Engineer: How does a small helical binder hold a site where greasy side chains lie among charged and polar ones? The target is a heavy metal resistance protein from Pacificimonas flava.

Target sequence: MADQASGLHEFVHEELDLTEAQERQLDALELRYAPERSSLEKKLAAANRKLAAAIKSEHRYGPRVSLAIENVHQILGDMQKTTVDHVFAMRELLSAEQRVEFDRRVNEALTRAED

Starting binder: STKETVIEYVASTNPKVRKKVEEDGGVEEVAKLSSDELYDYLMEASGGDLSDEELNFAKIQLL

In silico complex, binder last:
């Protein structure tokens, strides 16, 4: 099952009146980031399996569980950095007027209330 | 996929979310939601009980 476009990618494509050149640049950018994102997703899945195995093996919060958690945290951080880098790269493709709307959407997503 | 990755991670760390995802047809089915719908789904499935790490990861990755 193919993944759906991100909310921000969909927003940019549908709401910002992109030129054909901008659309091509956005598509090329997605292709550039997809391999790294996929690699990190696989690493996270493997790290989560190791954490589950450590919990099952130790039956407590011990050294093996602690190490596995730290590994998960490092991968999560790498994924978040990659996503933010991608967001900035998308922004660079936009006009000044388009960036105003883009920045508003990003701010809304990052600061949305839990309720 | 990114949505599947977010769901898998949060479900692995939050038992309420894991149970709800299983009841709703699994990760692939829940991943059909839009990014905004998925965020709301995770909040509801957890009963508002997402950790700061789960919440921040979801907010950023679902941008």
């Amino acid at each position: 099952m193919a993944d759906q476009a991100s909310g921000l990618h969909e927003f940019v494509h549908e709401e910002l009146d992109l030129t054909e050149a901008q659309e091509r640049q956005l598509d090329a950018l997605e292709l550039r980031y997809a391999p790294e994102r996929s690699s990190l997703e696989k690493k996270l899945a493997a790290a989560n399996r190791k954490l589950a195995a450590a919990i099952k093996s130790e039956h407590r919060y011990g050294p093996r569980v602690s190490l596995a958690i730290e590994n998960v945290h490092q991968i999560l951080g790498d994924m978040q950095k990659t996503t933010v880098d991608h967001v900035f790269a998308m922004r660079e493709l936009l006009s000044a007027e388009q960036r105003v709307e883009f920045d508003r959407r990003v701010n809304e997503a990052l600061t949305r209330a839990e309720d | 996929s990114t949505k599947e990755t977010v769901i898998e991670y949060v479900a692995s760390t939050n038992p309420k979310v894991r149970k709800k995802v299983e009841e709703d047809g699994g990760v692939e089915e829940v991943a059909k939601l839009s990014s905004d719908e998925l965020y709301d789904y995770l909040m509801e499935a957890s009963g508002g009980d997402l950790s700061d790490e789960e919440l921040n990861f979801a907010k950023i990755q679902l941008l």

Analyst: It has to cover hydrophobic surface without stranding polar groups. The structures and binding outcomes here are all computed predictions, not experimental measurements. In the starting model, the binder's C-terminal helix lies along target L76, M79, Q80 and T83, while binder D36 and D40 pair with target arginines.

Engineer: Take the binder mutations E53→D, L55→Y, F57→I and K59→A. E53 hydrogen-bonds to target H73, L55 has no steady contact, F57 covers L76, M79 and Q80, and K59 meets L110 and R112.

Analyst: The calculation strongly disfavors this mutant and finds no reliable bound arrangement. Shortening three contacting side chains may remove too much, but their effects cannot be separated.

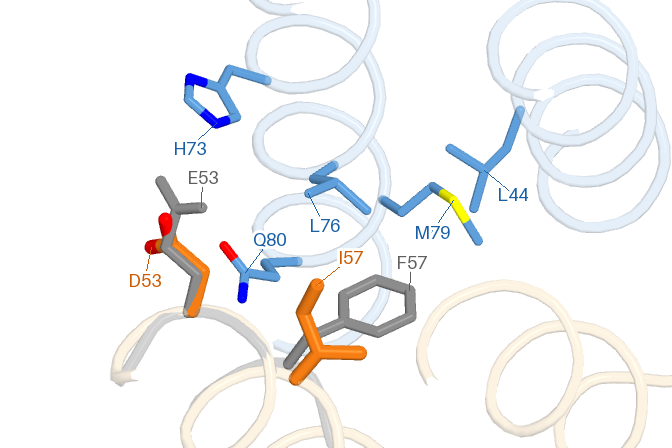
F57→I and E53→D overlaid on the earlier pose near target H73, L76, M79 and Q80, with old side chains gray, new ones orange and the target blue. Throughout, dashed lines are the polar contacts of just the one model drawn; the text follows the consensus of the predictions, so the two can differ.

Engineer: From the start again, what about D36→M, F57→N, I60→Q and L63→F? Besides F57's contacts, D36 pairs with target R105 and R112, I60 touches Q80 and T83, and L63 nestles among L8, V87, V106 and L110.

Analyst: The predicted effect is strongly negative, with no dependable placement. Losing a charge and making two hydrophobic contacts polar could both contribute.

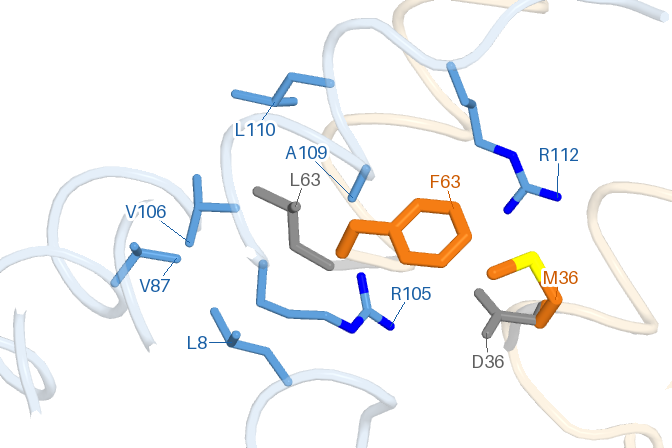
L63→F and D36→M overlaid on the earlier pose near target L8, V87, R105 and R112.

Engineer: And E53→R alone, at the contact with target H73?

Analyst: It is predicted to boost binding and becomes the working design. Arginine keeps the hydrogen bond and also reaches target L76, so its length may help.

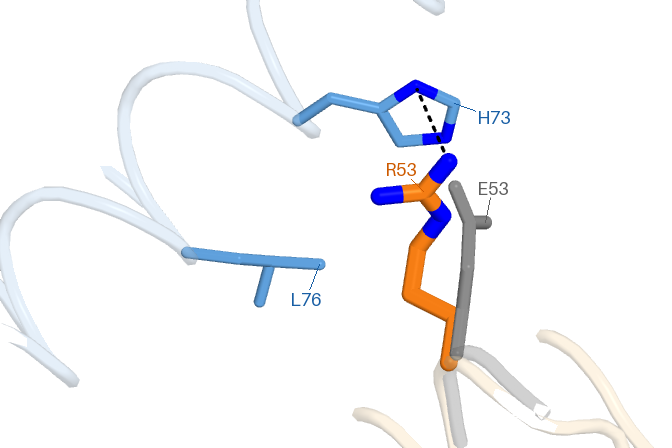
E53→R beside target H73 and L76.

Engineer: Now K3→T, Y9→R, F57→V and I60→L. K3 has no steady partner, Y9 touches target L76, and F57 and I60 cover the stretch from L76 to T83.

Analyst: This is heavily disfavored by the calculation, which cannot settle on a complex. Every mutant replacing F57 so far fares badly, suggesting the ring matters, though it never changes alone.

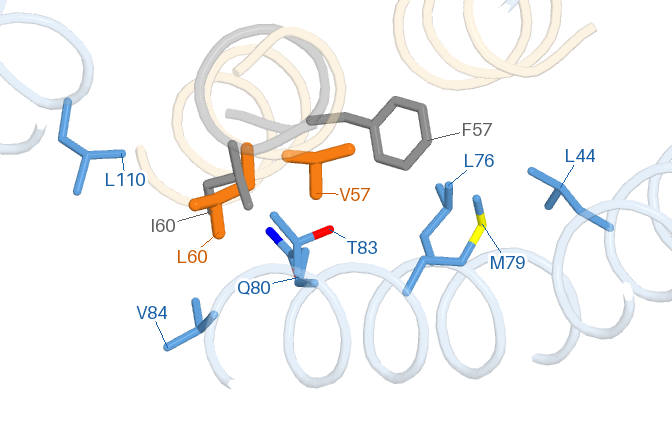
I60→L and F57→V overlaid near target L76, M79, Q80 and T83.

Engineer: What about Y9→R with L63→I? Y9 rests against target L76, while L63 touches V106 and L110 and hydrogen-bonds to S6 through its backbone.

Analyst: The predicted effect is positive, and both join the working design. R9 still touches L76. I63 contacts L8, V87, V106 and L110, with backbone hydrogen bonds to L8 and R105. Some contacts lapse, including binder R53's with L76. A better-seated terminus may explain the gain, but neither mutation is isolated.

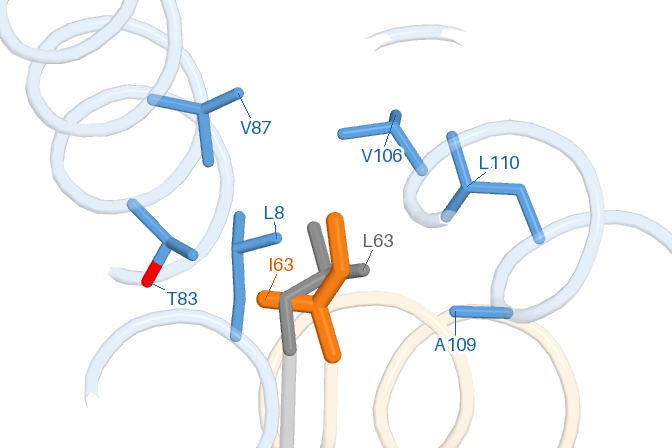
L63→I among target L8, V87, V106 and L110.

Engineer: Binder Y39 leans on target R112. What does Y39→F do?

Analyst: Predicted binding is about unchanged, so it is not kept. F39 touches both R112 and A113, and the hydroxyl seems dispensable.

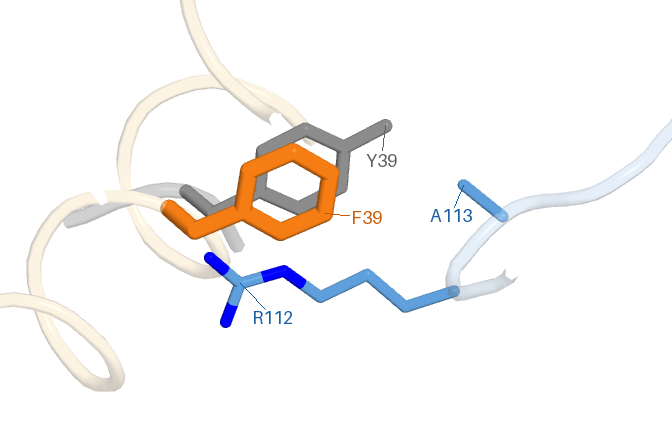
Y39→F beside target R112 and A113.

Engineer: And L62→F, where the leucine only grazes target R112?

Analyst: It is predicted to diminish binding sharply, leaving no trustworthy bound structure. So slight a contact does not explain that. Perhaps the ring disturbs the binder's own packing.

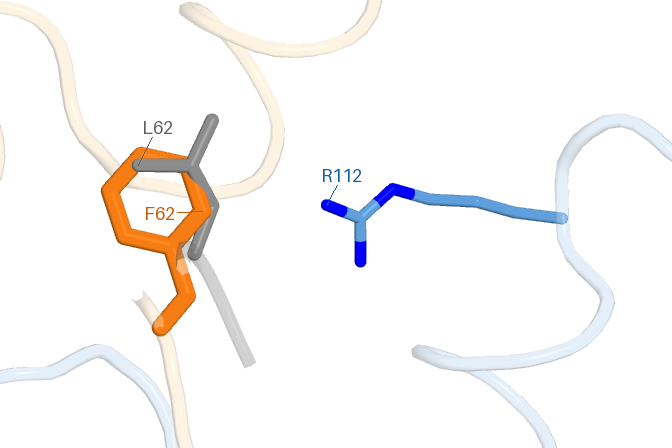
L62→F overlaid on the earlier pose near target R112.

Engineer: D52 has no steady target contact. How does D52→P fare?

Analyst: The calculation disfavors it. Proline makes no steady contact either, and although binder K59 and L62 gain some, its rigid backbone may shift the helix unhelpfully.

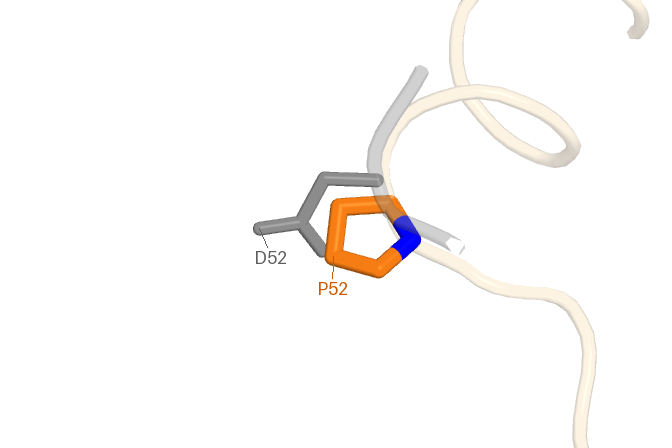
D52→P, with no target residue close enough to draw.

Engineer: Suppose Y39→F and L62→F come together, both replacing neighbors of target R112.

Analyst: The predicted effect is strongly negative, with no credible docking. F39 alone is neutral, which points to F62.

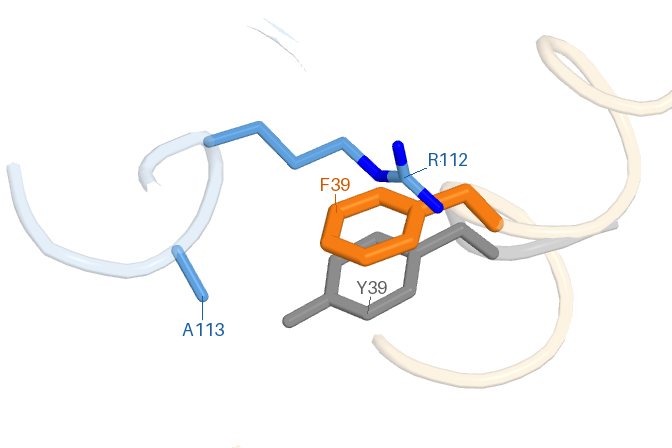
Y39→F overlaid on the earlier pose near target R112 and A113.

Engineer: Q61 touches target M79 and hydrogen-bonds to T83. What about Q61→M?

Analyst: The calculation is roughly indifferent, so Q61 stays. Methionine gives up that bond and lies against M79 and Q80, plausibly an even trade.

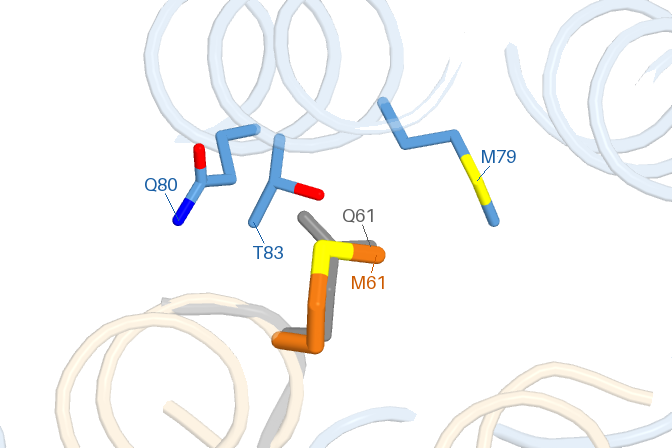
Q61→M beside target M79, Q80 and T83.

Engineer: What of L62→A, trimming the side chain that brushes target R112?

Analyst: It is strongly disfavored by the calculation, and no convincing complex forms. With both larger and smaller replacements faring badly, leucine may be the right size to support the helix end.

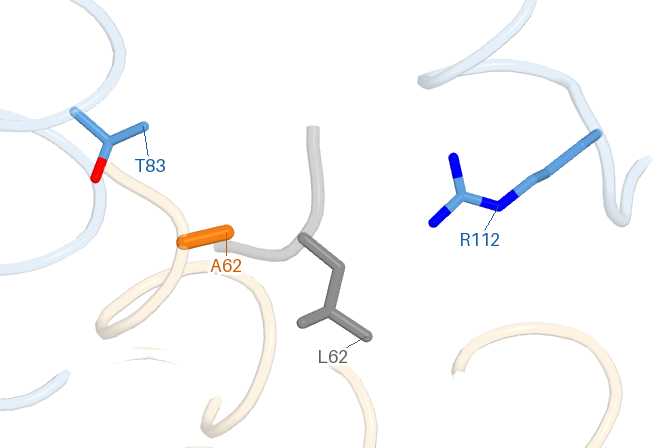
L62→A overlaid on the earlier pose near target T83 and R112.

Engineer: K59 now only skims target A109, L110 and R112 through E114. And K59→R?

Analyst: That is predicted to diminish binding. Arginine keeps the charge and settles against L110, so the contacts offer no clear reason.

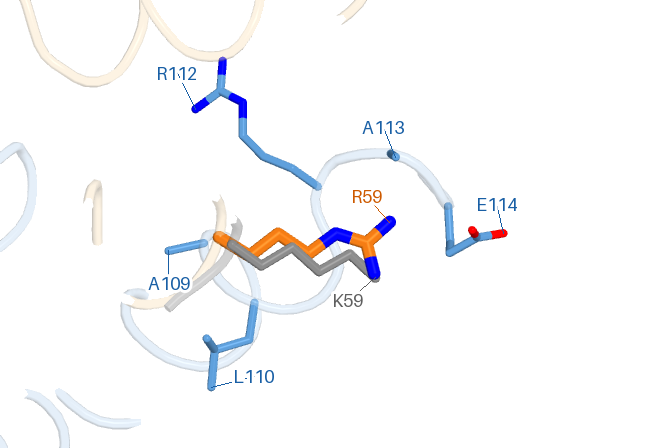
K59→R near target L110, R112 and E114.

Engineer: Consider I7→V, Y39→F, N56→S and Q61→M. I7 has no steady partner, Y39 meets target R112, N56 grazes Q80, and Q61 contacts M79 and T83.

Analyst: The calculation favors this mutant, and all four enter the working design. S56 hydrogen-bonds to Q80, M61 covers M79 and Q80, F39 and binder M43 reach A113, and V7 stays off the interface. Since F39 and M61 are each neutral alone, the serine's bond is a tempting explanation, but V7 or the combination could be responsible.

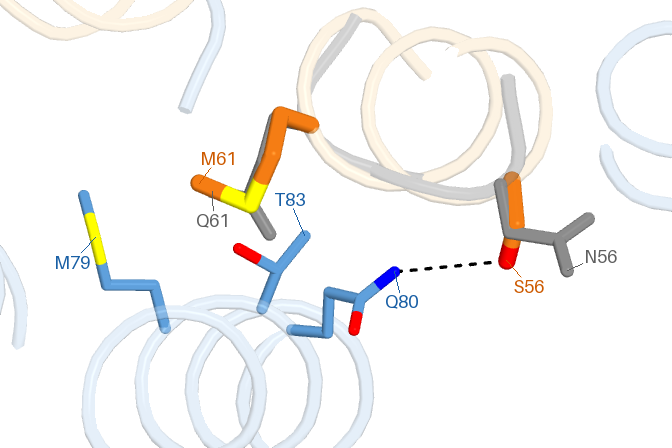
Q61→M and N56→S beside target M79, Q80 and T83.

Engineer: Here L62's backbone hydrogen-bonds to target R112. How does L62→F do in this setting?

Analyst: The predicted effect is again strongly negative, with the binder's position unresolved. Phenylalanine has the same backbone, so side-chain shape is the likely problem.

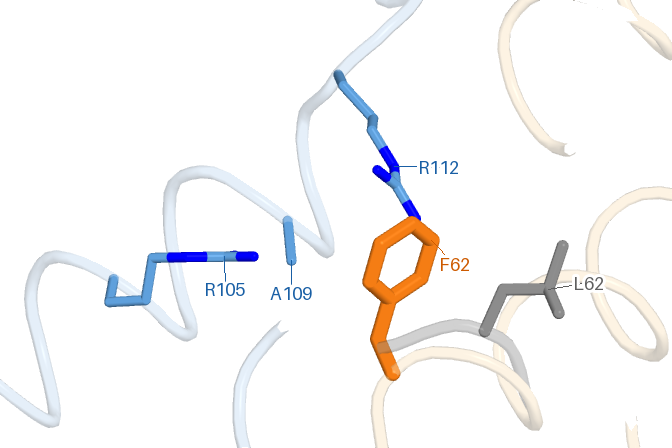
L62→F overlaid on the earlier pose near target R105, A109 and R112.

Engineer: R9 lies against target L76. What about R9→A?

Analyst: It is disfavored by the calculation. Alanine scarcely reaches L44 and L76, and binder D36 loses its salt bridge to R105. A long side chain probably helps brace this edge.

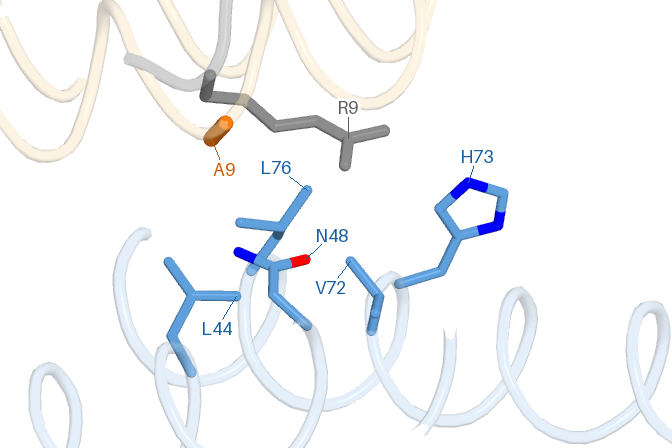
R9→A near target L44, H73 and L76.

Engineer: And M61→Y, where methionine covers target M79 and Q80?

Analyst: Predicted binding diminishes greatly. Tyrosine touches R37 and M79 and hydrogen-bonds to E41, but binder T2 loses its backbone bond to E41 and I63 loses V106. The ring may pry the binder out of position, whereas flexible glutamine and methionine fit.

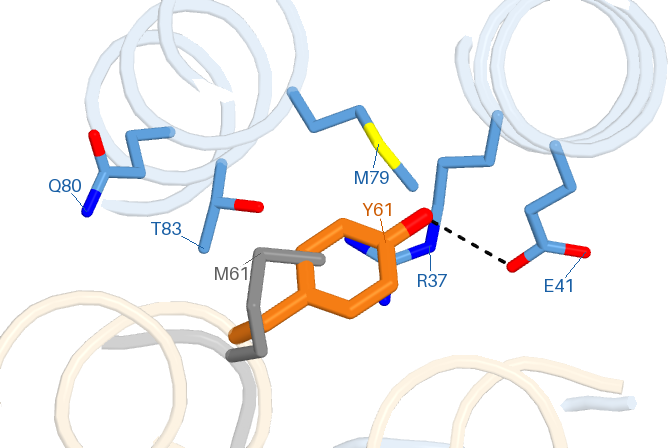
M61→Y among target R37, E41, M79 and Q80.

Engineer: T13 has no steady contact with the target. What does T13→V do?

Analyst: It is predicted to boost binding and joins the working design. Valine makes no steady contact either, so the interface does not explain it. Swapping a hydroxyl for a methyl might improve packing within the binder.

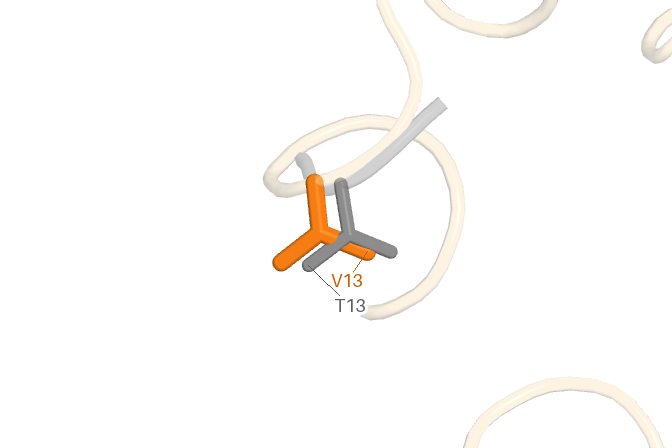
T13→V, with no target residue close enough to draw.

Engineer: Take M43→F with R53→Q. M43 touches target A113, and R53 rests against H73 and hydrogen-bonds to it.

Analyst: The predicted effect is negative. Both replacements keep those contacts, but binder S56 loses its bond to Q80. Either mutation could be the cause.

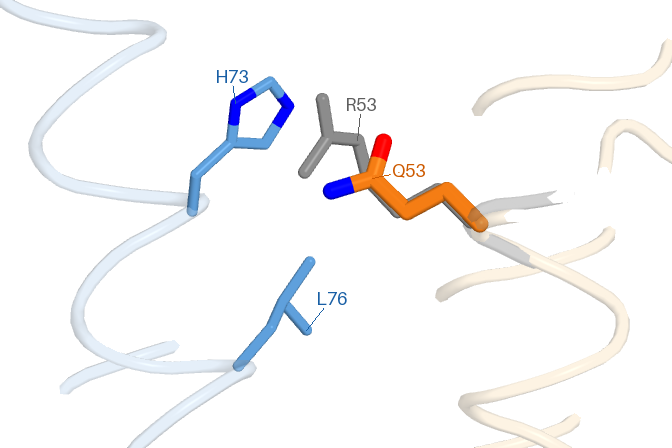
R53→Q beside target H73 and L76.

Engineer: And R53→E alone, restoring the original residue opposite target H73?

Analyst: The calculation disfavors it. Glutamate keeps the hydrogen bond but no longer lies against H73, while binder S56 loses Q80 and F57 loses M79. Arginine's length or charge may help seat the whole helix.

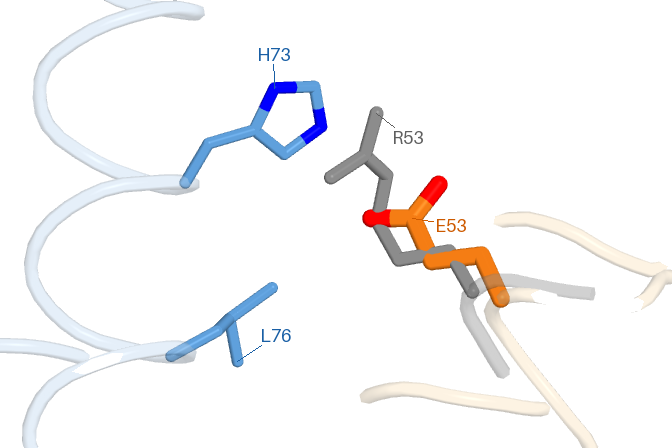
R53→E beside target H73 and L76.

Engineer: Which design comes out best overall?

Analyst: The one carrying I7→V, Y9→R, T13→V, Y39→F, E53→R, N56→S, Q61→M and L63→I. The calculation strongly favors it over the start and models its interface confidently.

Final binder: STKETVVERVASVNPKVRKKVEEDGGVEEVAKLSSDELFDYLMEASGGDLSDRELSFAKIMLI

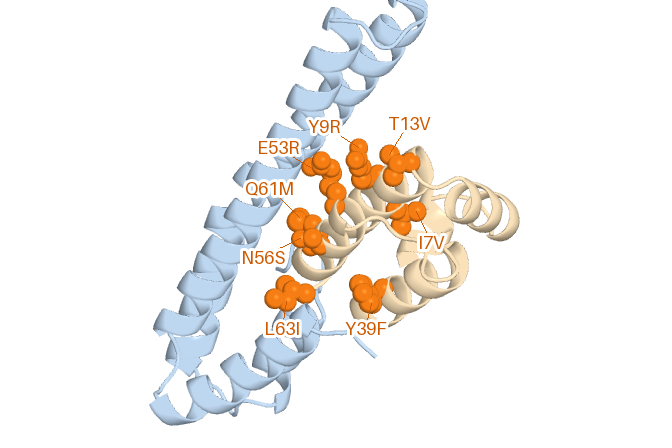
The final complex, with the target pale blue, the binder pale orange and side chains that differ from the start as orange spheres.

Engineer: So what does this target want from a binder?

Analyst: The predictions favor hydrophobic side chains at binder 57, 60 and 61 across target L76, M79, Q80 and T83, though glutamine also serves at 61. A branched aliphatic residue at 63 fits among target L8, V87, V106 and L110. Around that core, they favor arginine at 53 against target H73 and a long side chain at 9 against L76. The best model also has serine at 56 bonding to Q80, threonine at 2 bonding to E41, aspartate at 36 pairing with R105 and R112, an aromatic ring at 39 against R112, and lysine at 59 pairing with E114.

They also favor leucine at binder 62 and valine at 13, despite little side-chain contact with the target. The calculation argues against phenylalanine or alanine at 62, tyrosine at 61, proline at 52, arginine at 59, glutamate at 53 and alanine at 9. Replacing F57 also looks risky, although that evidence comes only from combined mutations.